# Mutating an Antibody Fv Against the HigA Antidote Protein

The target was HigA, the bacterial antidote protein that neutralizes its partner toxin HigB. The binder was an antibody Fv, one heavy and one light variable domain.

Target, HigA: MKMKTRTRKPTSVGEMLNEEFLIPLKLTQKVFADHLGVDVKTINRLINGRTSVTATLALKIASALGTTPEFWMNLQIATDLWELQNTKIKLPGQISA

Starting binder, heavy then light: VH: EVQLQESGAELMKPGASVKISCKATGYDVTMRRVEWIKQRPGHSLEWIGEILAINGIIYYNEKVKGKVTFTADASSNTAYMQLSSLTSEDSAVYYCARRSGYIGYWGQGTTLTVSS VL: DIELTQSPATLSVTPGDSVSLSCRASQSVNKYLHWYQQKSHESPRLLIKYASERASGIPSRFSGSGSGTDFTLSINSVETEDFGVYFCQQVNSKPYTFGGGTKLDIK

The predicted pose of the binder on its target:
Amino acid sequence: MKMKTRTRKPTSVGEMLNEEFLIPLKLTQKVFADHLGVDVKTINRLINGRTSVTATLALKIASALGTTPEFWMNLQIATDLWELQNTKIKLPGQISA
Amino acid sequence: EVQLQESGAELMKPGASVKISCKATGYDVTMRRVEWIKQRPGHSLEWIGEILAINGIIYYNEKVKGKVTFTADASSNTAYMQLSSLTSEDSAVYYCARRSGYIGYWGQGTTLTVSS
Amino acid sequence: DIELTQSPATLSVTPGDSVSLSCRASQSVNKYLHWYQQKSHESPRLLIKYASERASGIPSRFSGSGSGTDFTLSINSVETEDFGVYFCQQVNSKPYTFGGGTKLDIK
């Protein structure tokens, strides 16, 4: 399978969470983190792109915001693969049957 | 770069329906809120509503409920607003816009004229 | 719906004058108020976000102030390119209403 170069950077988990949920709902990172029962630094790092969303955190975010947890995990997958496509990573050959 | 390109001017008769398009470039239109705004000649701007297509979040201003329908198509990267049962009160310029907390990107506007 | 009342409706000034445009909300919108400029036959352009933050690329002669119900857009030393209509918009609660606009005429 050949990897294709994307012409657009995917929307990140942090970008989606902050711009399309927290800001419109007028929630600070602190208020949101308190609602989830997590440290505000966890939310801050996620929004700033310093960490990936974990399955546990995706489940908490989804419950709070009325989405599926898969929604958040799929954003992370798209971002991770985009970033790798723009590096010079060497891929192994397909294993012969 | 982010751009919103709307469909061209429309001349319509009362009672008809029209679908105004808003094609985005530089980002995935289904992943950000698209807002629609009406401006009648000599009037202020009127917020019609918004759609966040990826999550199915749609809000219509109560004043336009039943008049408008928002959709978006991921394959063409285009948002749409359909207006039904047109009257002369629907004659206006219609803008699509991208908003998170404020509107940073506007379409160029679509002029709709409804006359007999 | 939150009503925004802008005054004056029209303001005629000589280039170089300093002006203040008023936007008053029918109930508190905290800092969730934005200002836009619309020149003839153009789309609106964001000037000030969240009452007082200048948008990217906006000249420093534009400034905003206020919170709650009373907001002001100030233009220090008006220039000829400032001609147009200025709108405030609240985004505290839906529907996100606009004010009626202030037309700035330059003589």
């Amino acid at each position: 399978m050949k990897m294709k170069t994307r012409t657009r950077k995917p929307t990140s988990v942090g970008e989606m969470l902050n711009e399309e949920f927290l800001i419109p709902l007028k929630l600070t990172q602190k208020v949101f983190a308190d609602h989830l029962g997590v440290d505000v630094k966890t939310i801050n790092r996620l929004i700033n792109g310093r960490t990936s969303v974990t399955a546990t955190l995706a489940l908490k975010i989804a419950s709070a915001l009325g989405t599926t947890p898969e929604f958040w995990m799929n954003l992370q997958i798209a971002t991770d693969l985009w970033e790798l496509q723009n590096t010079k990573i060497k891929l192994p050959g397909q294993i012969s049957a | 770069e982010v751009q919103l390109q709307e469909s061209g001017a429309e001349l319509m008769k009362p009672g008809a329906s029209v679908k105004i398009s808003c094609k985005a470039t530089g980002y995935d239109v289904t992943m950000r809120r698209v807002e629609w705004i009406k401006q009648r000649p000599g009037h202020s701007l009127e917020w019609i509503g918004e759609i966040l297509a990826i999550n199915g979040i749609i809000y219509y201003n109560e004043k336009v409920k039943g008049k408008v329908t928002f959709t978006a198509d991921a394959s063409s990267n285009t948002a749409y607003m359909q207006l039904s049962s047109l009257t002369s009160e629907d004659s206006a310029v219609y803008y699509c816009a991208r908003r998170s907390g404020y509107i940073g990107y506007w379409g160029q506007g679509t002029t709709l004229t409804v006359s007999s | 719906d939150i009503e925004l009342t802008q005054s004056p409706a029209t303001l005629s000034v000589t280039p170089g004058d300093s002006v203040s445009l008023s936007c008053r909300a029918s109930q508190s919108v905290n800092k969730y108020l934005h200002w836009y400029q619309q020149k003839s036959h153009e789309s609106p352009r964001l000037l000030i976000k969240y009452a007082s933050e200048r948008a990217s690329g906006i000249p420093s002669r534009f400034s905003g102030s206020g919170s709650g119900t009373d907001f002001t857009l100030s233009i220090n030393s008006v220039e000829t390119e400032d001609f147009g209509v200025y709108f405030c918009q609240q985004v505290n609660s839906k529907p996100y209403t606009f004010g009626g606009g202030t037309k700035l005429d330059i003589k």

Residues are numbered sequentially along each chain as shown, not by an antibody scheme. Nothing was measured in a laboratory: the structures, and the call on whether each mutation helped or hurt, came from a structure prediction model's view of the interface.

In the starting model, the heavy chain did most of the work. In CDR-H1, M31 lay against target T11, M16 and L75, R32 formed salt bridges with target E15 and E20, and R33 bound E20 through both charge and hydrogen bonds. In CDR-H2, I54 and N55 rested on target F71. S100 in CDR-H3 hydrogen-bonded to target E19, and framework N77 to target R8. The light chain met target K26 through the Y32 side chain and the V91 backbone. Each variant below was built on the running best at that point.

## Heavy D28→T with light Y32→K

Heavy D28, in CDR-H1, only grazed target R8. Light Y32, in CDR-L1, laid its ring against target K26. The binder with both mutations was predicted to be a far weaker hit than the running best, so the start was kept. The model found no reliable placement for this variant, leaving no new contacts to read. One likely factor is that K32 set a second positive charge near K26.

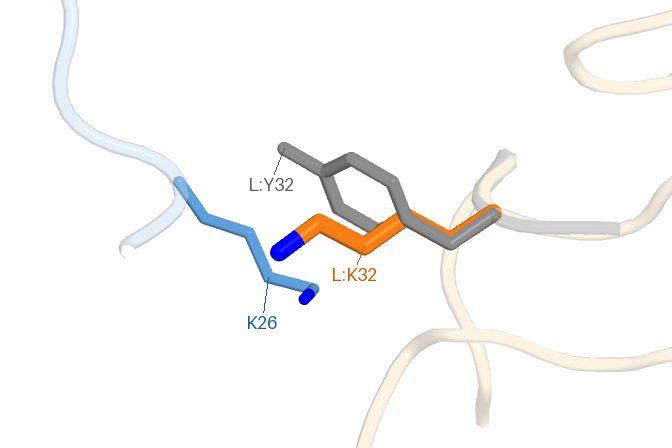
Light Y32→K laid onto the earlier design's pose, with the old side chain in gray, the new one in orange and target K26 in blue. In every panel, a dashed line is a polar contact in that particular model; the text follows the consensus of the predictions, so the two can differ.

## Heavy Y27→W with light N92→E

Heavy Y27 touched target R8 lightly, and light N92, in CDR-L3, did the same to target K26. With both mutations taken on, engagement with the target was predicted to be preserved, neither better nor worse, and the running best stayed as it was. W27 still made only light contact with R8. The E92 backbone gained a hydrogen bond to K26, and heavy D28 gained a salt bridge with R8. The contacts do not explain why these additions brought no predicted benefit.

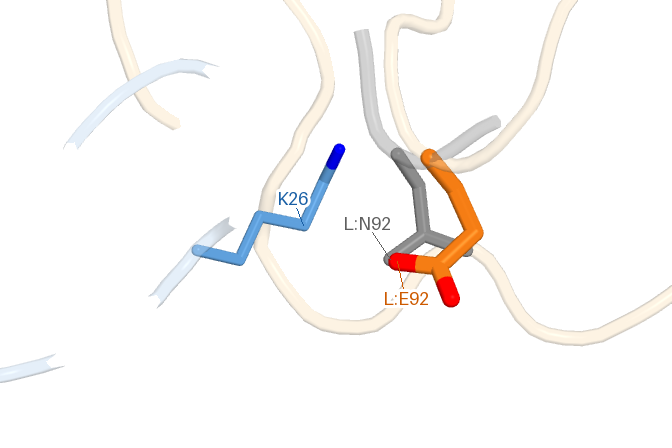
Light N92→E beside target K26.

## Heavy G26→L with heavy R32→H

Heavy G26 had no steady contact with the target, while heavy R32 held E15 and E20 by charge. For this variant, the interface was predicted to bind better, and it became the running best. L26 now brushed target R8. H32 hydrogen-bonded to T11 and E20 and lay against T11, E15 and E20. Heavy R98 picked up salt bridges with E15 and E19, although S100 lost its hydrogen bonds to E19. The new R98 bridges may have made up for the charge lost at 32, but the two mutations were not separated.

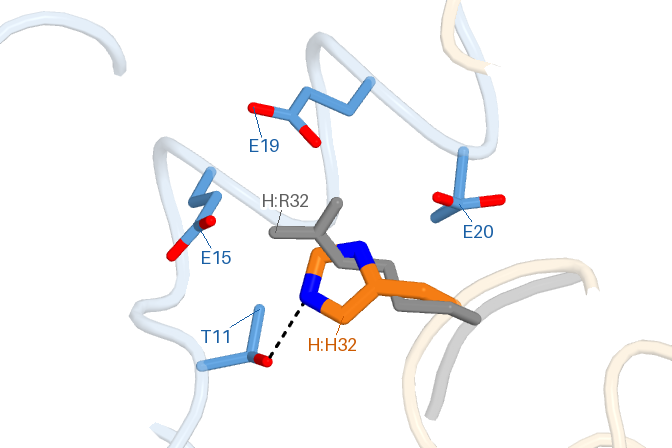
Heavy R32→H with target T11, E15, E19 and E20.

## Heavy L52→T with light Y32→L

Heavy L52, in CDR-H2, sat against target E20, and light Y32 still covered K26. The binder with this pair was predicted to be a much weaker hit than the running best, which did not change. Again no dependable pose emerged. L32 is greasy but has no aromatic ring to lay against K26's charged side chain, which may have contributed.

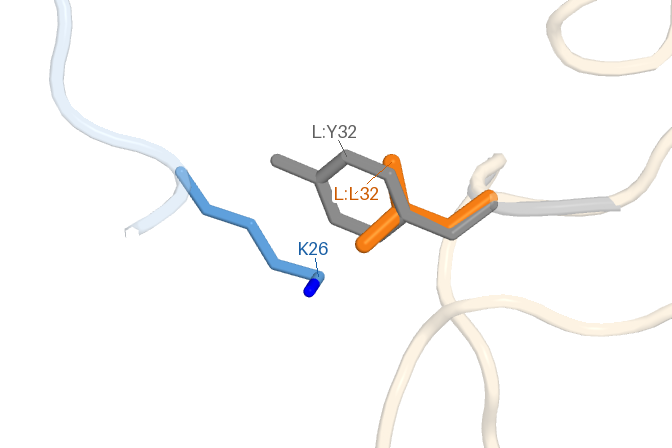
Light Y32→L laid onto the earlier design's pose, near target K26.

## Heavy R33→Y, heavy L52→Y and light N92→L

Heavy R33 was tied to target E20 by a salt bridge and by hydrogen bonds from both its backbone and its side chain, and it also touched P24. L52 rested on E20, and the N92 backbone hydrogen-bonded to K26. With all three mutations, engagement was predicted to be badly impaired, and the running best was kept. No trustworthy pose was available. Tyrosine carries no positive charge to answer E20, a plausible part of the loss.

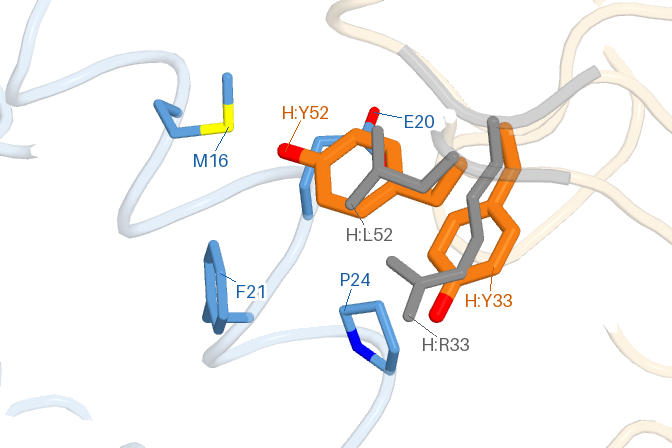
Heavy R33→Y and L52→Y laid onto the earlier design's pose, with target M16, E20, F21 and P24.

## Heavy L52→I, heavy R98→I and light Y32→S

L52 met target E20, R98 in CDR-H3 bridged E15 and E19, and light Y32 lay on K26. For this variant, the interface was predicted to bind far worse, and the running best stood. The model could not place it with confidence. I98 cannot form salt bridges with the two glutamates, which probably mattered, though three changes came at once.

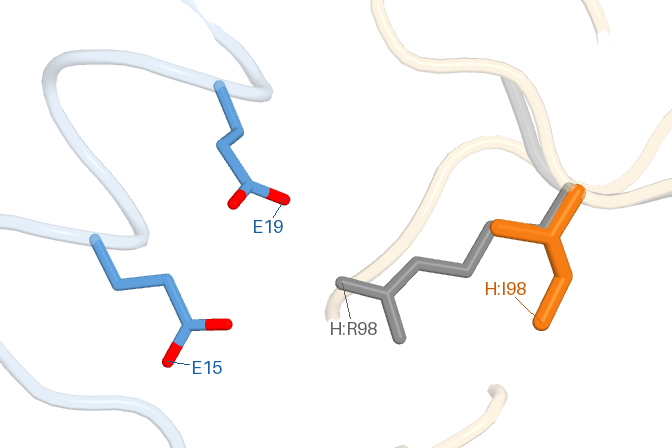
Heavy R98→I laid onto the earlier design's pose, with target E15 and E19.

## Heavy L26→R, heavy L52→Y and heavy I54→S

L26 brushed target R8, L52 sat on E20, and I54 covered F71. The binder with these mutations was predicted to be a far weaker hit than the running best, which remained in place. Its pose was too uncertain to yield contacts. Small, polar S54 would be expected to offer F71 less greasy surface, but no single mutation can be blamed.

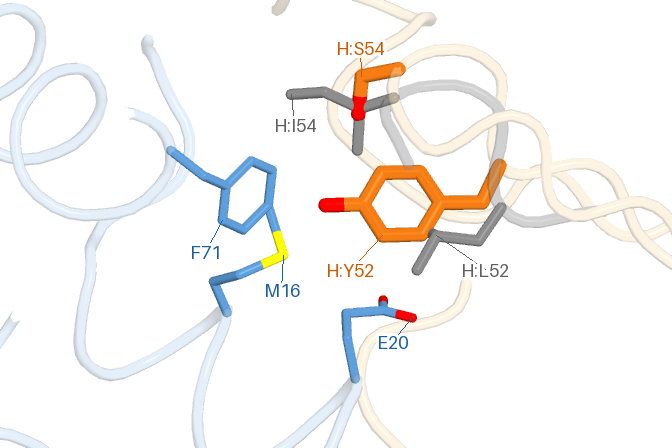
Heavy L52→Y and I54→S with target M16, E20 and F71.

## Heavy M31→E with heavy R33→Y

M31 nestled among target T11, M16 and L75, and R33 gripped E20. Taking on both mutations was predicted to impair engagement severely, and the running best was unchanged. This time the contacts were visible. E31 formed a salt bridge with target R6 and hydrogen bonds to T11 but left M16 and L75. Y33 kept its backbone hydrogen bond to E20 without the salt bridge. D28 gained a bridge to R6, while R98 lost its bridge to E19. The new polar contacts probably did not repay the lost charge pairing at E20.

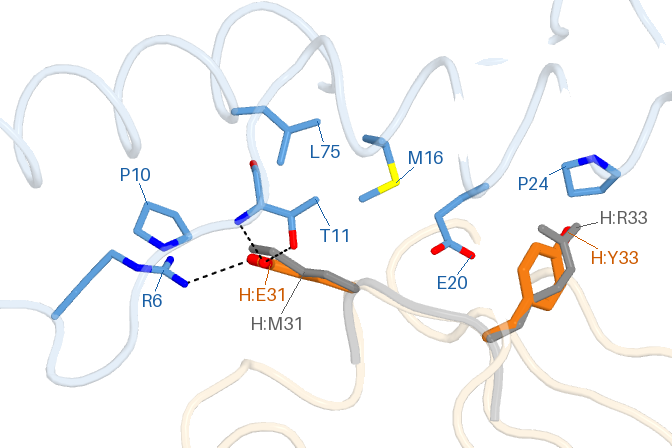
Heavy M31→E and R33→Y with target R6, P10, T11, M16, E20, P24 and L75.

## Heavy Y27→I with heavy S100→T

Y27 had a light touch on target R8, and S100 lay against E19. For this variant, the interface was predicted to bind worse, and the running best was retained. I27 and T100 kept much the same contacts. L52 gained contact with target F21, and R98 exchanged its bridge to E15 for one to E20. Nothing in these contacts clearly explains the decline.

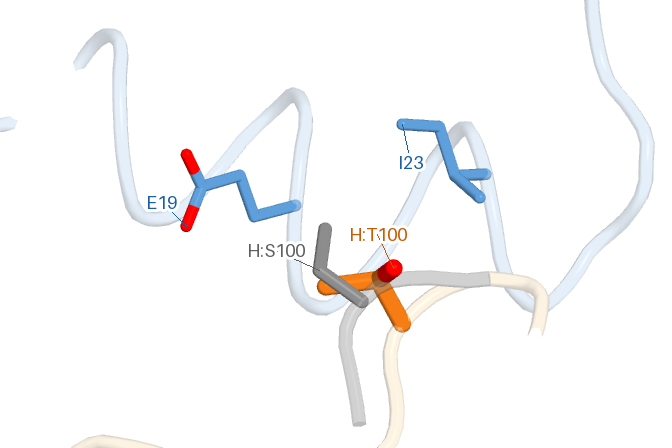
Heavy S100→T with target E19 and I23.

## Heavy H32→R, heavy N55→L and light N92→Q

H32 hydrogen-bonded to target T11 and E20, N55 rested on F71, and the N92 backbone hydrogen-bonded to K26. The binder with these three mutations was predicted to be a stronger hit than the running best, and it took that place. R32 restored salt bridges with E15 and E20, L55 reached both F21 and F71, and Q92 kept the backbone bond while adding contact with K26. S100 regained a hydrogen bond to E19, but R98 lost its bridges to E15 and E19. Leucine's greasy side chain likely suited the two phenylalanines, though the gain belongs to the set.

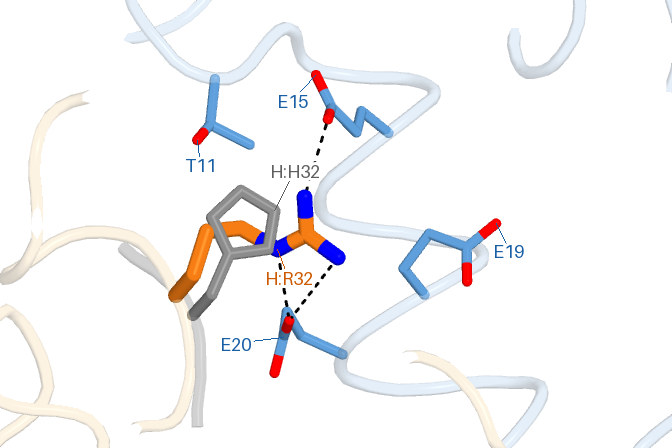
Heavy H32→R with target T11, E15, E19 and E20.

## Heavy D28→T with light Y50→F

D28 now formed a salt bridge with target R6, and light Y50, in CDR-L2, touched I23 lightly. With both mutations, engagement was predicted to be impaired, and the running best was kept. T28 only skimmed R8, while F50 met I23 much as before. The lost negative charge beside R6 is the likelier cause.

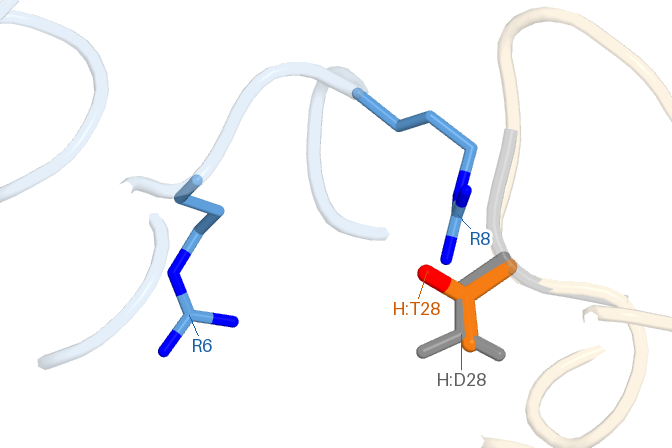
Heavy D28→T with target R6 and R8.

## Heavy M31→I with heavy L55→S

M31 contacted target T11 and L75, and L55 covered F21 and F71. For this variant, the interface was predicted to bind far worse, and the running best held. No firm pose was produced. S55 would be expected to give the phenylalanines less greasy contact than leucine, but the share owed to I31 is unknown.

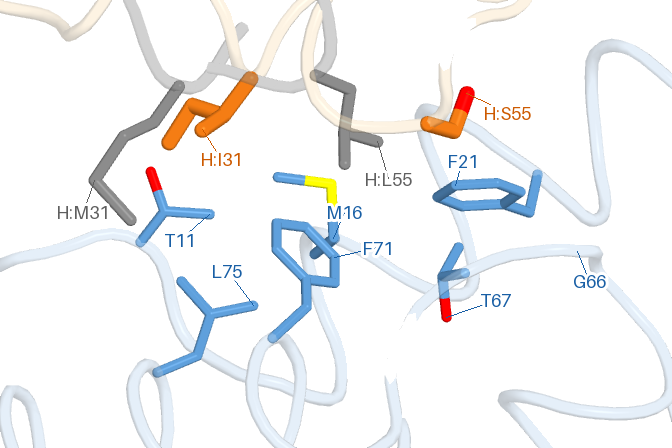
Heavy M31→I and L55→S with target T11, M16, F21, G66, T67, F71 and L75.

## Heavy R99→Y with heavy S100→G

R99 hardly met target E20, whereas S100 hydrogen-bonded to E19. The binder with this pair was predicted to be a weaker hit than the running best, which was left unchanged. Y99 settled against target P24, but G100 kept only slight contact with I23. R32 also lost its contacts with E19 and E20, including the salt bridge to E20. Glycine has no side chain to replace serine's hydrogen bond, a probable contributor.

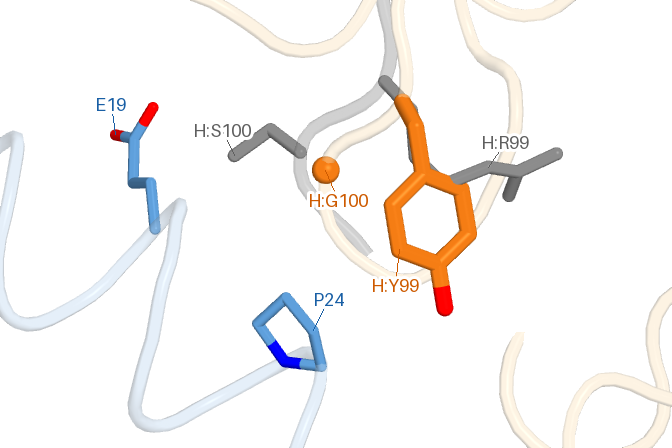
Heavy R99→Y and S100→G with target E19 and P24.

## Heavy Y27→E, heavy M31→Y and heavy R33→N

Y27 lightly touched target R8 and K9, M31 met T11 and L75, and R33 held E20. Taking on all three was predicted to impair engagement greatly, and the running best stayed. Y31 made broad contact with R6, T11, M16 and L75, and N33 still hydrogen-bonded to E20. The salt bridge at 33 was gone, however, and so was S100's hydrogen bond to E19. Neutral asparagine probably could not replace arginine's charge opposite E20.

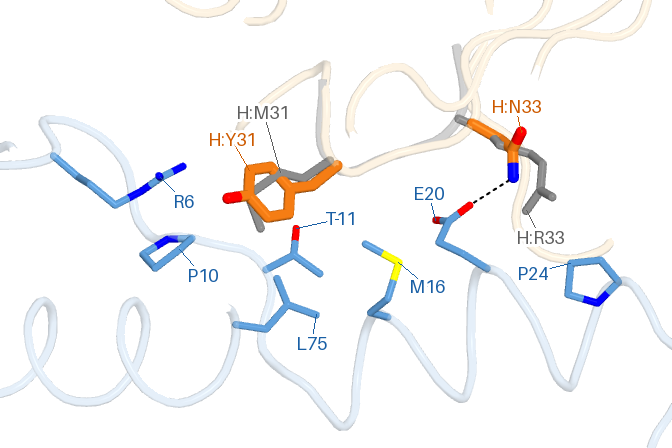
Heavy M31→Y and R33→N with target R6, P10, T11, M16, E20, P24 and L75.

## Heavy T30→I with heavy I54→V

T30 had no steady contact with the target, and I54 rested on F71. For this variant, the interface was predicted to bind better, and it became the running best. I30 still made no steady contact, and V54 stayed on F71. R32 gained a salt bridge with E19, while M31 let go of T11. V54 preserved a greasy surface for F71, but the contacts do not show why the pair improved on its parent.

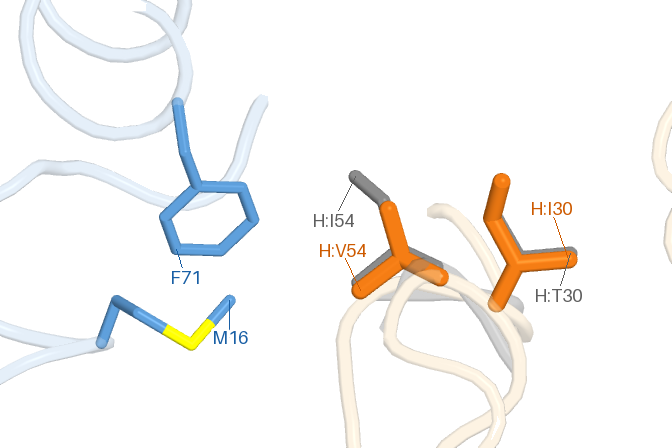
Heavy T30→I and I54→V with target M16 and F71.

## The final design

The overall best was this last variant. It differed from the start by heavy G26→L, T30→I, I54→V and N55→L and light N92→Q, with heavy 32 back to arginine. It was predicted to be a far stronger hit than the start.

Final binder, heavy then light: VH: EVQLQESGAELMKPGASVKISCKATLYDVIMRRVEWIKQRPGHSLEWIGEILAVLGIIYYNEKVKGKVTFTADASSNTAYMQLSSLTSEDSAVYYCARRSGYIGYWGQGTTLTVSS VL: DIELTQSPATLSVTPGDSVSLSCRASQSVNKYLHWYQQKSHESPRLLIKYASERASGIPSRFSGSGSGTDFTLSINSVETEDFGVYFCQQVQSKPYTFGGGTKLDIK

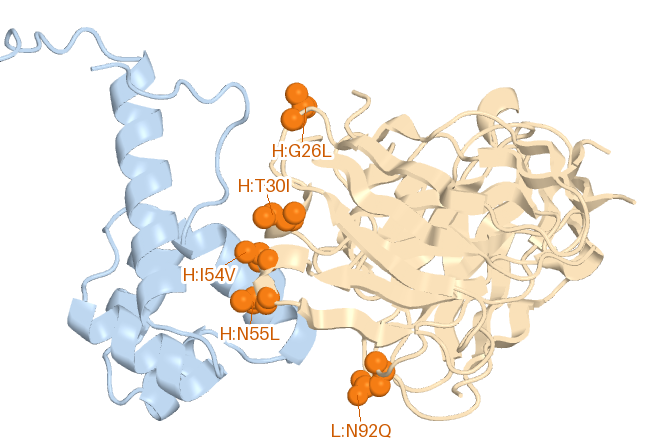
The whole final complex, with the target in pale blue, the binder in pale orange, and the side chains that differ from the start as orange spheres.

## What this target wants from a binder

The predictions favored positive charge facing the target's acidic patch of E15, E19 and E20. Heavy R33 was the clearest case: every variant that replaced it, with tyrosine or asparagine, fell far behind, though always alongside other mutations. Position 32 was more flexible, since histidine and arginine each appeared in an improved set.

Around target F21 and F71, they favored greasy side chains at heavy 54 and 55, where valine and leucine served in the final design and serine appeared only in much weaker variants. Heavy M31, beside M16 and L75, was best left alone, as was L52; every replacement tried at either came in a losing combination.

At the edges, the predictions favored a negative charge at heavy D28 near R6 and R8, serine at heavy 100 near E19, and tyrosine at light 32 over K26. Light 92 accepted glutamate or glutamine. The main things to avoid were losing charge opposite the glutamates, placing small polar side chains over the phenylalanines, and adding positive charge beside K26. Because mutations came in groups, these remain leanings rather than isolated effects.